Changing a nanobody against a YgiT-type zinc finger protein

The target, a YgiT-type zinc finger protein from Sporolactobacillus (possibly just one domain of it): MLLVKQQKVQRHESTCICGEHAEFRYGTRDFFIGTRKITVQNIPHFYCSRCNKAYYDSNLPVDKLLRYAYLNNMDEIDWNNKERYI

The starting binder, a 118-residue nanobody: EVQLVESGGGLVQPGGSLRLSCAASDYLGSIFFMGWYRQAPGKGREFVAAIFLFGETNYADSVKGRFTISRDNSKNTVYLQMNSLRAEDTAVYYCAATTLSNLDYYYWGQGTQVTVSS

Here is the predicted structure of the unmutated complex.
């Protein structure tokens, strides 16, 4: 809880808020939005196994793909096919 | 780190109205999804209503037509207008949000009590 201000200035997606390295990977993540579960396959993310948290590169359109799936009532969507949708 | 502060809870008679507010502050990224969950005594936390960054809204079936979520022009504050309140709406209402950098992680407020009782 201490030094939150320092974390917001210096933290990169590959560094979890707990201080551990978050390992980059491609994999499947479930997003629970309201009453819906949307599964995104093959999504690039940084994962911290200590905290079970995922972080996403803000330069990649992860949010746009997830929003597309939500608005089009898709329960699953594949990152490898993103050019078809966004 | 996102900080969420709820307000507007209270005691109200059945059929009455309340308006909840949730302000987001001290965060590094844009809010992607922001809304309300509630938890009645002895029960799990359930979804109530939310609004996406781009304005699309979503409601639980149990509150459709009675509750309305909205956002002010600054987009850092969301409101929940609760009309036609019933005893079963009694719960602690929690503001929740996800950010663009942390899309599948929920930040939670402290909660505000809503009690609907005669």
């Amino acid at each position: 809880m201490l030094l939150v201000k320092q974390q917001k200035v210096q933290r990169h997606e590959s560094t979890c808020i707990c201080g551990e390295h978050a390992e980059f990977r491609y994999g499947t993540r479930d997003f629970f939005i309201g009453t819906r579960k949307i599964t995104v396959q093959n999504i690039p993310h940084f994962y911290c196994s200590r905290c079970n948290k995922a972080y996403y590169d803000s330069n990649l359109p992860v949010d746009k793909l997830l929003r597309y799936a939500y608005l089009n009532n898709m329960d699953e969507i594949d990152w490898n096919n993103k050019e078809r949708y966004i | 780190e996102v900080q969420l502060v709820e307000s507007g809870g209270g005691l109200v008679q059945p059929g009455g109205s309340l308006r909840l507010s949730c302000a987001a502050s001290d965060y590094l990224g844009s809010i992607f999804f922001m809304g309300w969950y509630r938890q009645a005594p002895g029960k799990g936390r359930e979804f109530v209503a939310a609004i996406f960054l781009f304005g699309e809204t979503n409601y639980a079936d149990s509150v459709k037509g009675r509750f309305t979520i909205s956002r002010d022009n600054s987009k850092n504050t969301v409101y929940l207008q609760m009309n036609s309140l019933r005893a079963e709406d009694t719960a602690v209402y929690y503001c929740a949000a996800t950010t663009l950098s942390n899309l599948d992680y929920y930040y939670w407020g402290q909660g505000t009590q809503v009690t609907v009782s005669s």

The site had a strand side and a helical side. On the target, Arg29 to Ile33 formed a strand leading into a loop at Gly34 and Thr35, with Tyr56 nearby, while a helix presented Val62, Asp63, Leu66, Arg67, Tyr70 and Leu71. The nanobody's CDR3 lay along the strand and reached the start of the helix, and CDR1 and CDR2 touched both the helix and target Ile33. Numbering runs sequentially along each chain, without an antibody scheme.

Nothing here was measured: the structures were computed, and each change was judged by how a structure prediction rated the interface.

The first variant combined p.Leu28Tyr, p.Phe32Tyr and p.Asp104Thr. In CDR1, Leu28 had no steady contact and Phe32 rested on target Asp63 and Leu66. In CDR3, Asp104 formed a salt bridge with target Arg29, lay against target Phe31 and Tyr56, and hydrogen bonded to that tyrosine. With these changes in the binder, predicted affinity fell below that of the start. No reliable pose emerged. Threonine cannot form a salt bridge, which may have mattered, but the three effects could not be separated.

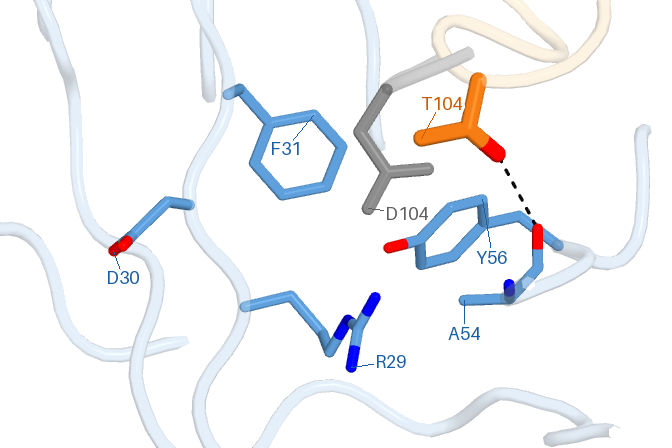
Close-up of p.Asp104Thr near target Arg29, Phe31 and Tyr56, with the old side chain gray, the new one orange and target residues blue. Only one of the repeated predictions is pictured each time, with dashes for its possible hydrogen bonds; the text follows the consensus of the predictions, so the two can differ.

Next came p.Ser101Asn, p.Leu103Tyr and p.Tyr105Glu, all in CDR3. Ser101 shared a backbone hydrogen bond with target Tyr56, Leu103 sat among target Phe31, Tyr56, Val62 and Asp63, and Tyr105 leaned on target Lys53. In the prediction, the trio seemed to hurt binding. The binder could not be placed with confidence. A tyrosine may have been too bulky for the leucine's niche, though either companion change could have been responsible.

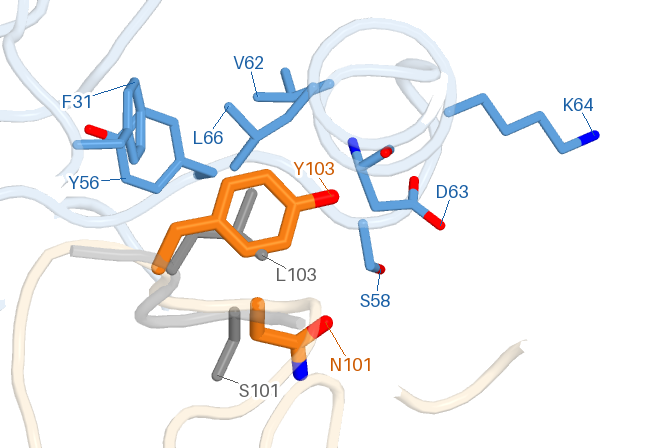
p.Leu103Tyr and p.Ser101Asn overlaid on the earlier pose, near target Phe31, Tyr56, Val62 and Asp63.

The single change p.Asp104Met replaced the acid that paired with target Arg29 and hydrogen bonded to target Tyr56. With it in place, the target was predicted to be engaged less well than by the starting design, and the pose became uncertain. Methionine can lie against aromatic rings but has no charge to offer an arginine, so nonpolar contact alone was probably not enough here.

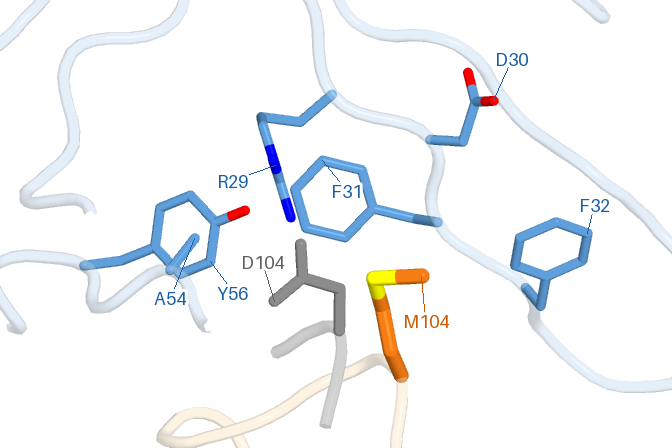
p.Asp104Met beside target Arg29, Phe31 and Tyr56.

Another variant carried p.Phe52Leu, p.Asp104Leu and p.Tyr105Asp. Phe52, in CDR2, touched target Ile33 and Tyr70, Asp104 held the salt bridge to target Arg29, and Tyr105 touched target Lys53. This binder was predicted to bind less readily, and it found no convincing pose. Losing the charge at 104 was again a plausible cause, although two aromatic rings disappeared along with it.

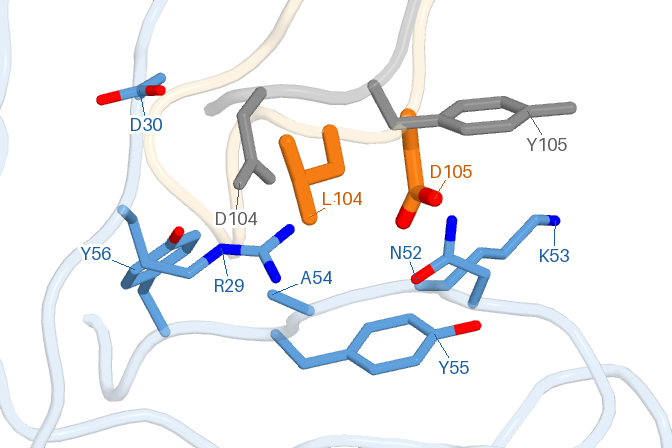
p.Asp104Leu and p.Tyr105Asp overlaid on the earlier pose, near target Arg29, Lys53 and Tyr56.

The change p.Leu100Phe enlarged a CDR3 residue whose only partner was target Asp63. When it went into the binder, computed affinity dropped. There was no trustworthy pose to inspect. A rigid ring may have fitted poorly beside the aspartate, but the contacts did not settle the reason.

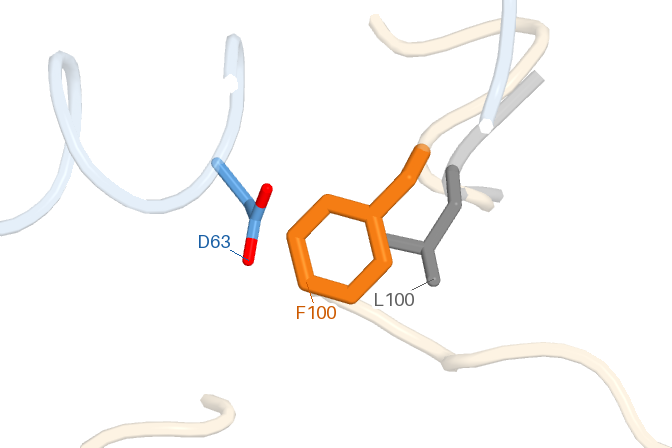
p.Leu100Phe next to target Asp63.

In CDR2, p.Asn58Glu altered a residue that lay against target Tyr70 and hydrogen bonded to it. On the modelled evidence, it seemed to weaken binding, and the placement was again unreliable. Glutamate is longer than asparagine and charged, and either property might have been unwelcome beside that ring.

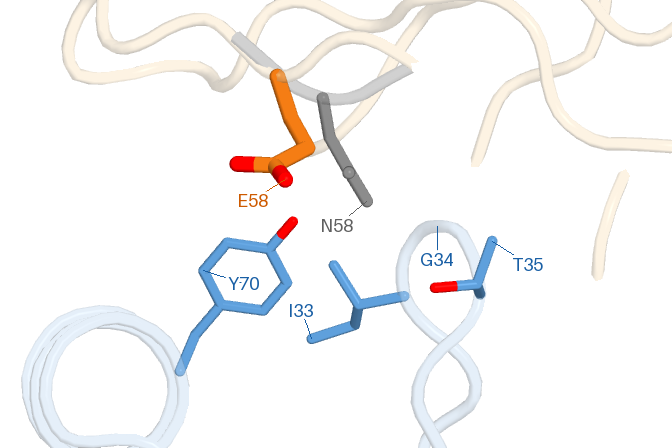
p.Asn58Glu near target Ile33, Thr35 and Tyr70.

The next variant joined p.Phe33Thr, p.Ser101Leu and p.Asp104Tyr. Phe33, in CDR1, covered target Ile33, Ser101 made its backbone bond to target Tyr56, and Asp104 paired with target Arg29. Predicted engagement was poorer than for the starting design, which remained the best design so far. No pose was well supported. Both the smaller side chain at 33 and the missing acid at 104 were reasonable suspects.

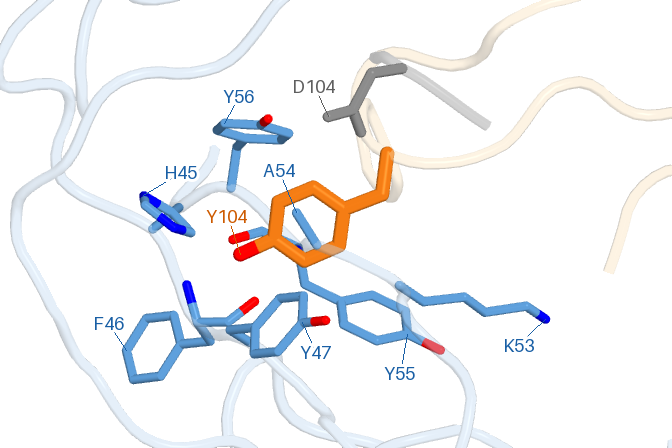
p.Asp104Tyr overlaid on the earlier pose, near target Lys53, Tyr55 and Tyr56.

Then came p.Met34Ala, p.Phe54Asp and p.Asp104Glu. Met34, in CDR1, had no steady contact, Phe54, in CDR2, lay against target Arg67, and Asp104 bridged to target Arg29. The binder was now predicted to bind far more readily, and all three changes were carried forward. Ala34 still made no steady contact. Asp54 stayed against target Arg67 and added a salt bridge to it, while Glu104 kept the aspartate's interactions with target Arg29, Phe31 and Tyr56.

The pose also shifted. Binder Phe32 gained target Ile33 and Arg67, and binder Phe33 gained target Gly34. Framework Phe47 left target Gly34 and Thr35, and binder Asn58 lost its hydrogen bond to target Tyr70. Having an acid at each arginine was an attractive explanation, but no change was isolated, so the credit belonged to the set.

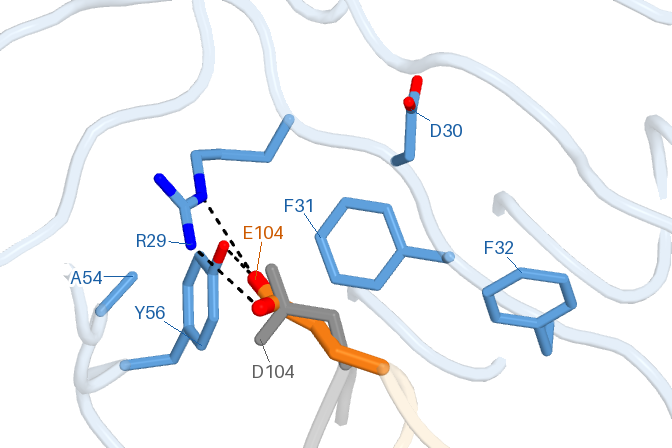
p.Asp104Glu with target Arg29, Phe31 and Tyr56.

On that background, p.Leu103Ile was tested alone. Leu103 now touched target Phe31, Val62, Asp63 and Leu66, and shared a backbone hydrogen bond with target Phe32. With isoleucine there, predicted affinity fell sharply. Ile103 picked up target Tyr56 but lost Val62 and the backbone bond. Binder Tyr37 gained target Thr35, while binder Phe52 left target Ile33 and binder Thr98 lost its bond to the backbone of target Gly34. Isoleucine is the same size as leucine but branches closer to the main chain, so this niche probably cared about shape as well as hydrophobicity.

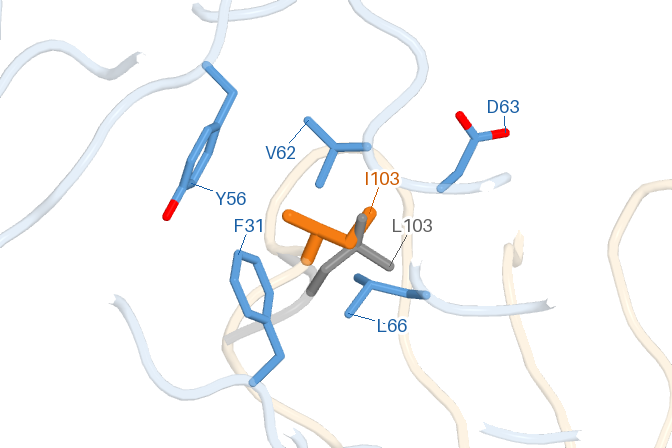
p.Leu103Ile among target Phe31, Tyr56, Val62, Asp63 and Leu66.

The change p.Phe32Gly removed the binder ring that spanned target Ile33, Asp63 and Arg67. In the prediction, it seemed to hurt binding badly, and no dependable pose remained. The ring had linked the strand and helix sides of the site. Glycine probably left a gap there and may also have loosened CDR1.

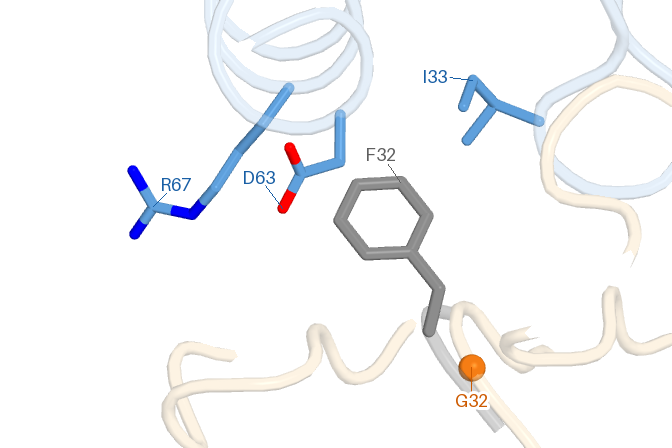
p.Phe32Gly overlaid on the earlier pose, near target Ile33, Asp63 and Arg67.

In CDR3, p.Thr98Ile replaced a residue that hydrogen bonded to the backbone of target Phe32 and Gly34. With it in place, modelled engagement was worse than for the best design so far. Ile98 rested on target Ile33 instead. Binder Tyr37 and Tyr106 gained contacts around target Ile33 and Gly34, but binder Phe32 and Phe52 both lost Ile33, and binder Leu103 lost its backbone bond to target Phe32. The new packing apparently did not repay the lost hydrogen bonds and the displaced neighbors.

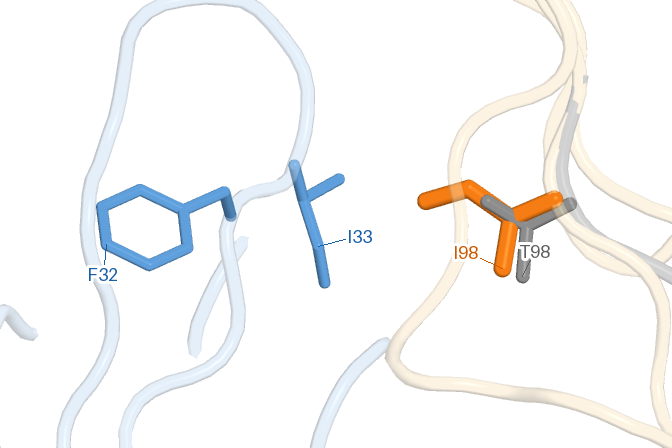
p.Thr98Ile beside target Phe32 and Ile33, with the old binder overlaid on the new pose.

Further along CDR3, p.Tyr106Thr swapped out a ring that lay over target Phe32, Gly34 and Thr35. The resulting binder was predicted to bind more readily and became the best design so far. Thr106 touched target Gly34, hydrogen bonded to the backbone of target Phe32 and Gly34, and made a backbone-to-backbone bond with that Phe32. Binder Glu104 gained a backbone bond to the same residue, and framework Tyr37 met target Gly34 and Thr35. In exchange, binder Phe32 and Phe52 left target Ile33, and binder Thr98 lost its bond to target Phe32. The small, strand-favoring threonine probably let CDR3 pair more closely with the target strand.

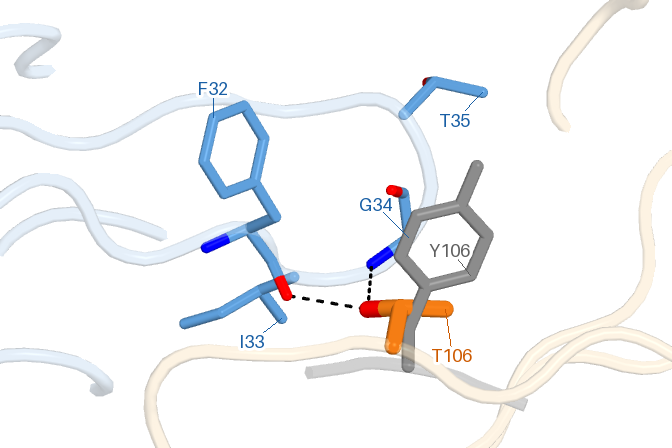
p.Tyr106Thr along target Phe32, Ile33, Gly34 and Thr35.

The following variant combined p.Glu56Asp, p.Thr98Ile and p.Glu104Asp. Glu56, in CDR2, formed a salt bridge with target Arg67, and Thr98 now only grazed target Phe32, Ile33 and Gly34. Glu104 held target Arg29, Phe31 and Tyr56, as well as the backbone of Phe32. When these went in, computed affinity dropped steeply, with no credible pose. The shorter acids may have struggled to reach their arginines in this arrangement. However, Asp104 had made its salt bridge in the starting design, and Ile98 had already fared poorly alone, so the cause stayed open.

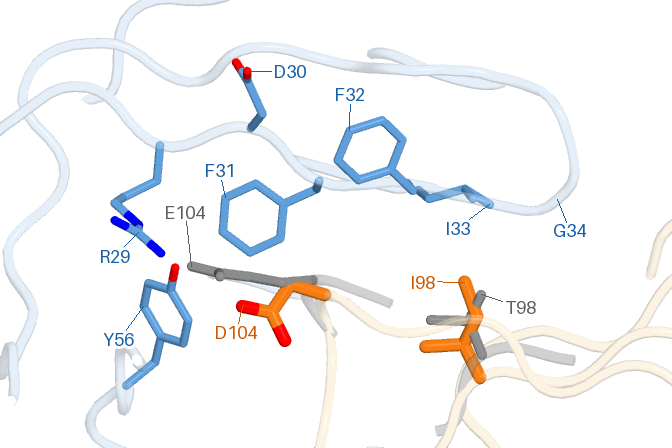
p.Glu104Asp and p.Thr98Ile near target Arg29, Phe31, Ile33 and Tyr56.

The change p.Thr98Val addressed the same threonine, with its faint contact to target Phe32, Ile33 and Gly34. In the prediction, it seemed to help binding, and it was kept. Val98 settled on target Ile33, while binder Phe33 lost target Gly34. Valine has nearly threonine's shape, with a methyl in place of the hydroxyl. With Thr106 now bonding to the target backbone, that hydroxyl was probably dispensable. Isoleucine may have been too large, though its solo test had come before Thr106, when the hydroxyl was still in use.

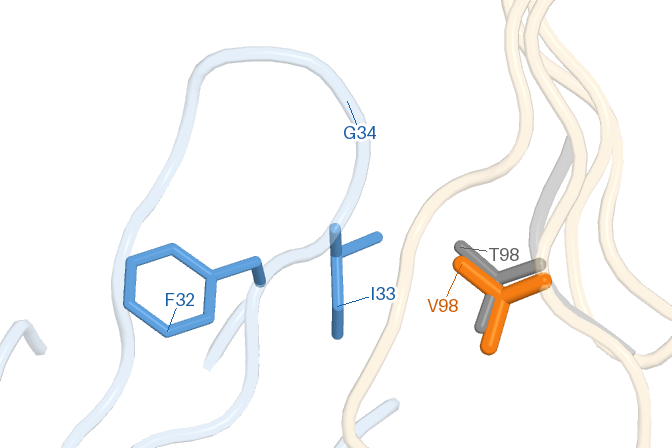
p.Thr98Val beside target Phe32, Ile33 and Gly34.

Next were p.Phe33Leu, p.Leu103Trp and p.Glu104Tyr. Binder Phe33 touched target Ile33 and Tyr70, Leu103 sat among target Phe31, Val62 and Leu66, and Glu104 kept its network around target Arg29 and Tyr56. The target was predicted to be engaged far less well than by the best design so far, and the binder had no clear placement. Losing a ring, crowding a niche and removing a salt bridge could each have contributed.

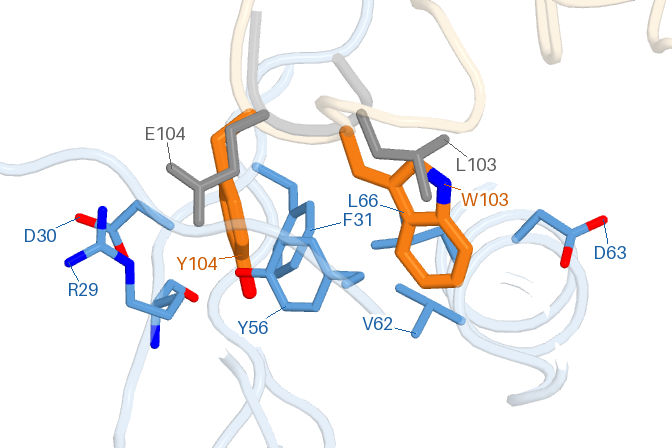
p.Glu104Tyr and p.Leu103Trp overlaid on the earlier pose, near target Arg29, Phe31, Tyr56 and Leu66.

The change p.Phe33Ile tested the binder ring touching target Ile33 and Tyr70 by itself. This binder was predicted to bind much less readily. The new isoleucine kept target Ile33 but lost Tyr70, and framework Trp108 lost target Thr35. Phenylalanine's reach seemed necessary to touch strand and helix together, which also fitted the earlier variants carrying threonine or leucine here.

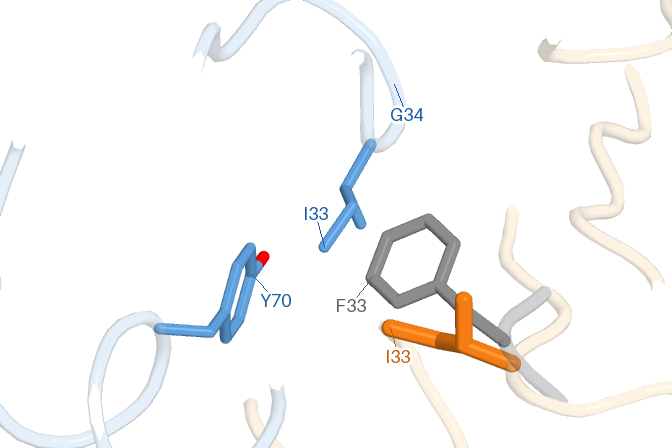
p.Phe33Ile near target Ile33, Gly34 and Tyr70.

With p.Thr106Tyr, the original residue replaced the threonine that touched target Gly34 and bonded to the backbone of target Phe32 and Gly34. Once it was in the binder, predicted affinity fell a long way. Tyr106 merely rested on target Phe32, without those hydrogen bonds, and binder Glu104 lost its backbone bond to that residue. This supported the idea that a bulky ring here hindered pairing with the strand.

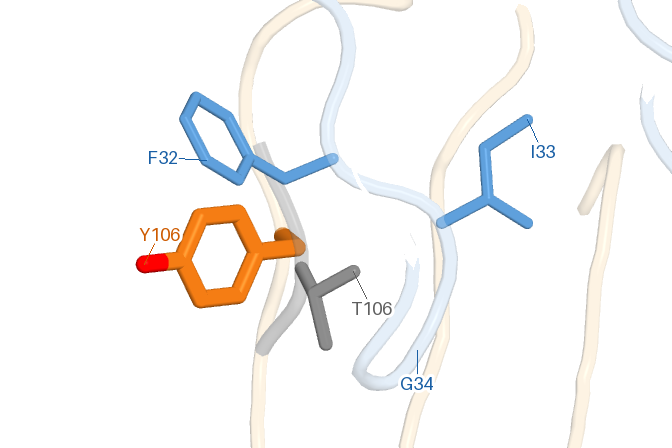
p.Thr106Tyr along target Phe32, Ile33 and Gly34.

The best design overall carried p.Met34Ala, p.Phe54Asp, p.Thr98Val, p.Asp104Glu and p.Tyr106Thr. It had a confidently modelled interface and was predicted to bind far better than the start.

Its sequence: EVQLVESGGGLVQPGGSLRLSCAASDYLGSIFFAGWYRQAPGKGREFVAAIFLDGETNYADSVKGRFTISRDNSKNTVYLQMNSLRAEDTAVYYCAAVTLSNLEYTYWGQGTQVTVSS

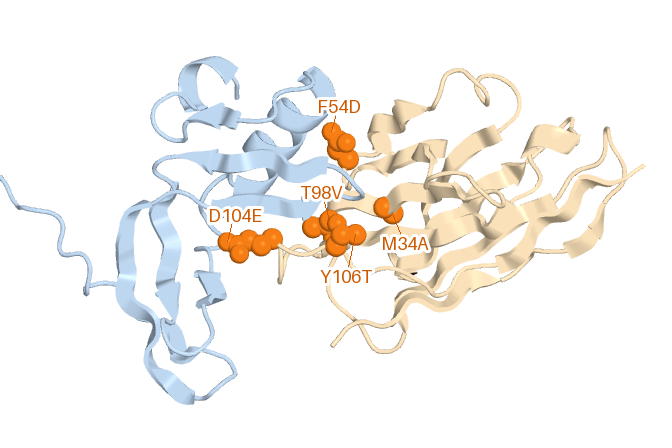
The whole final complex, with the target pale blue, the binder pale orange and side chains that differ from the start as orange spheres.

For this target, the predictions favored acids facing its two arginines: binder Glu104 at Arg29, and binder Asp54 and Glu56 at Arg67. Support was strongest for an acid at 104, since every variant without one lost ground, whereas the preference for particular acids rested on combined changes. Along the target strand, they favored a small threonine at binder 106 to bond with the backbone of Phe32 and Gly34 and, once that was present, a compact valine at 98 against Ile33.

The favored nonpolar contacts were specific in shape. Binder Leu103 fitted among target Phe31, Val62 and Leu66, binder Phe32 lay on the helix at Asp63, Leu66 and Arg67, and binder Phe33 spanned target Ile33 and Tyr70. Binder Phe52 and Leu100 added cover on the helix, and framework Tyr37 and Trp108 met the target's Gly34 and Thr35. The predictions argued against an uncharged residue at binder 104, smaller side chains at 32 or 33, isoleucine at 98 or 103, glutamate at 58 in the starting pose, and aromatic bulk at 100 or 106.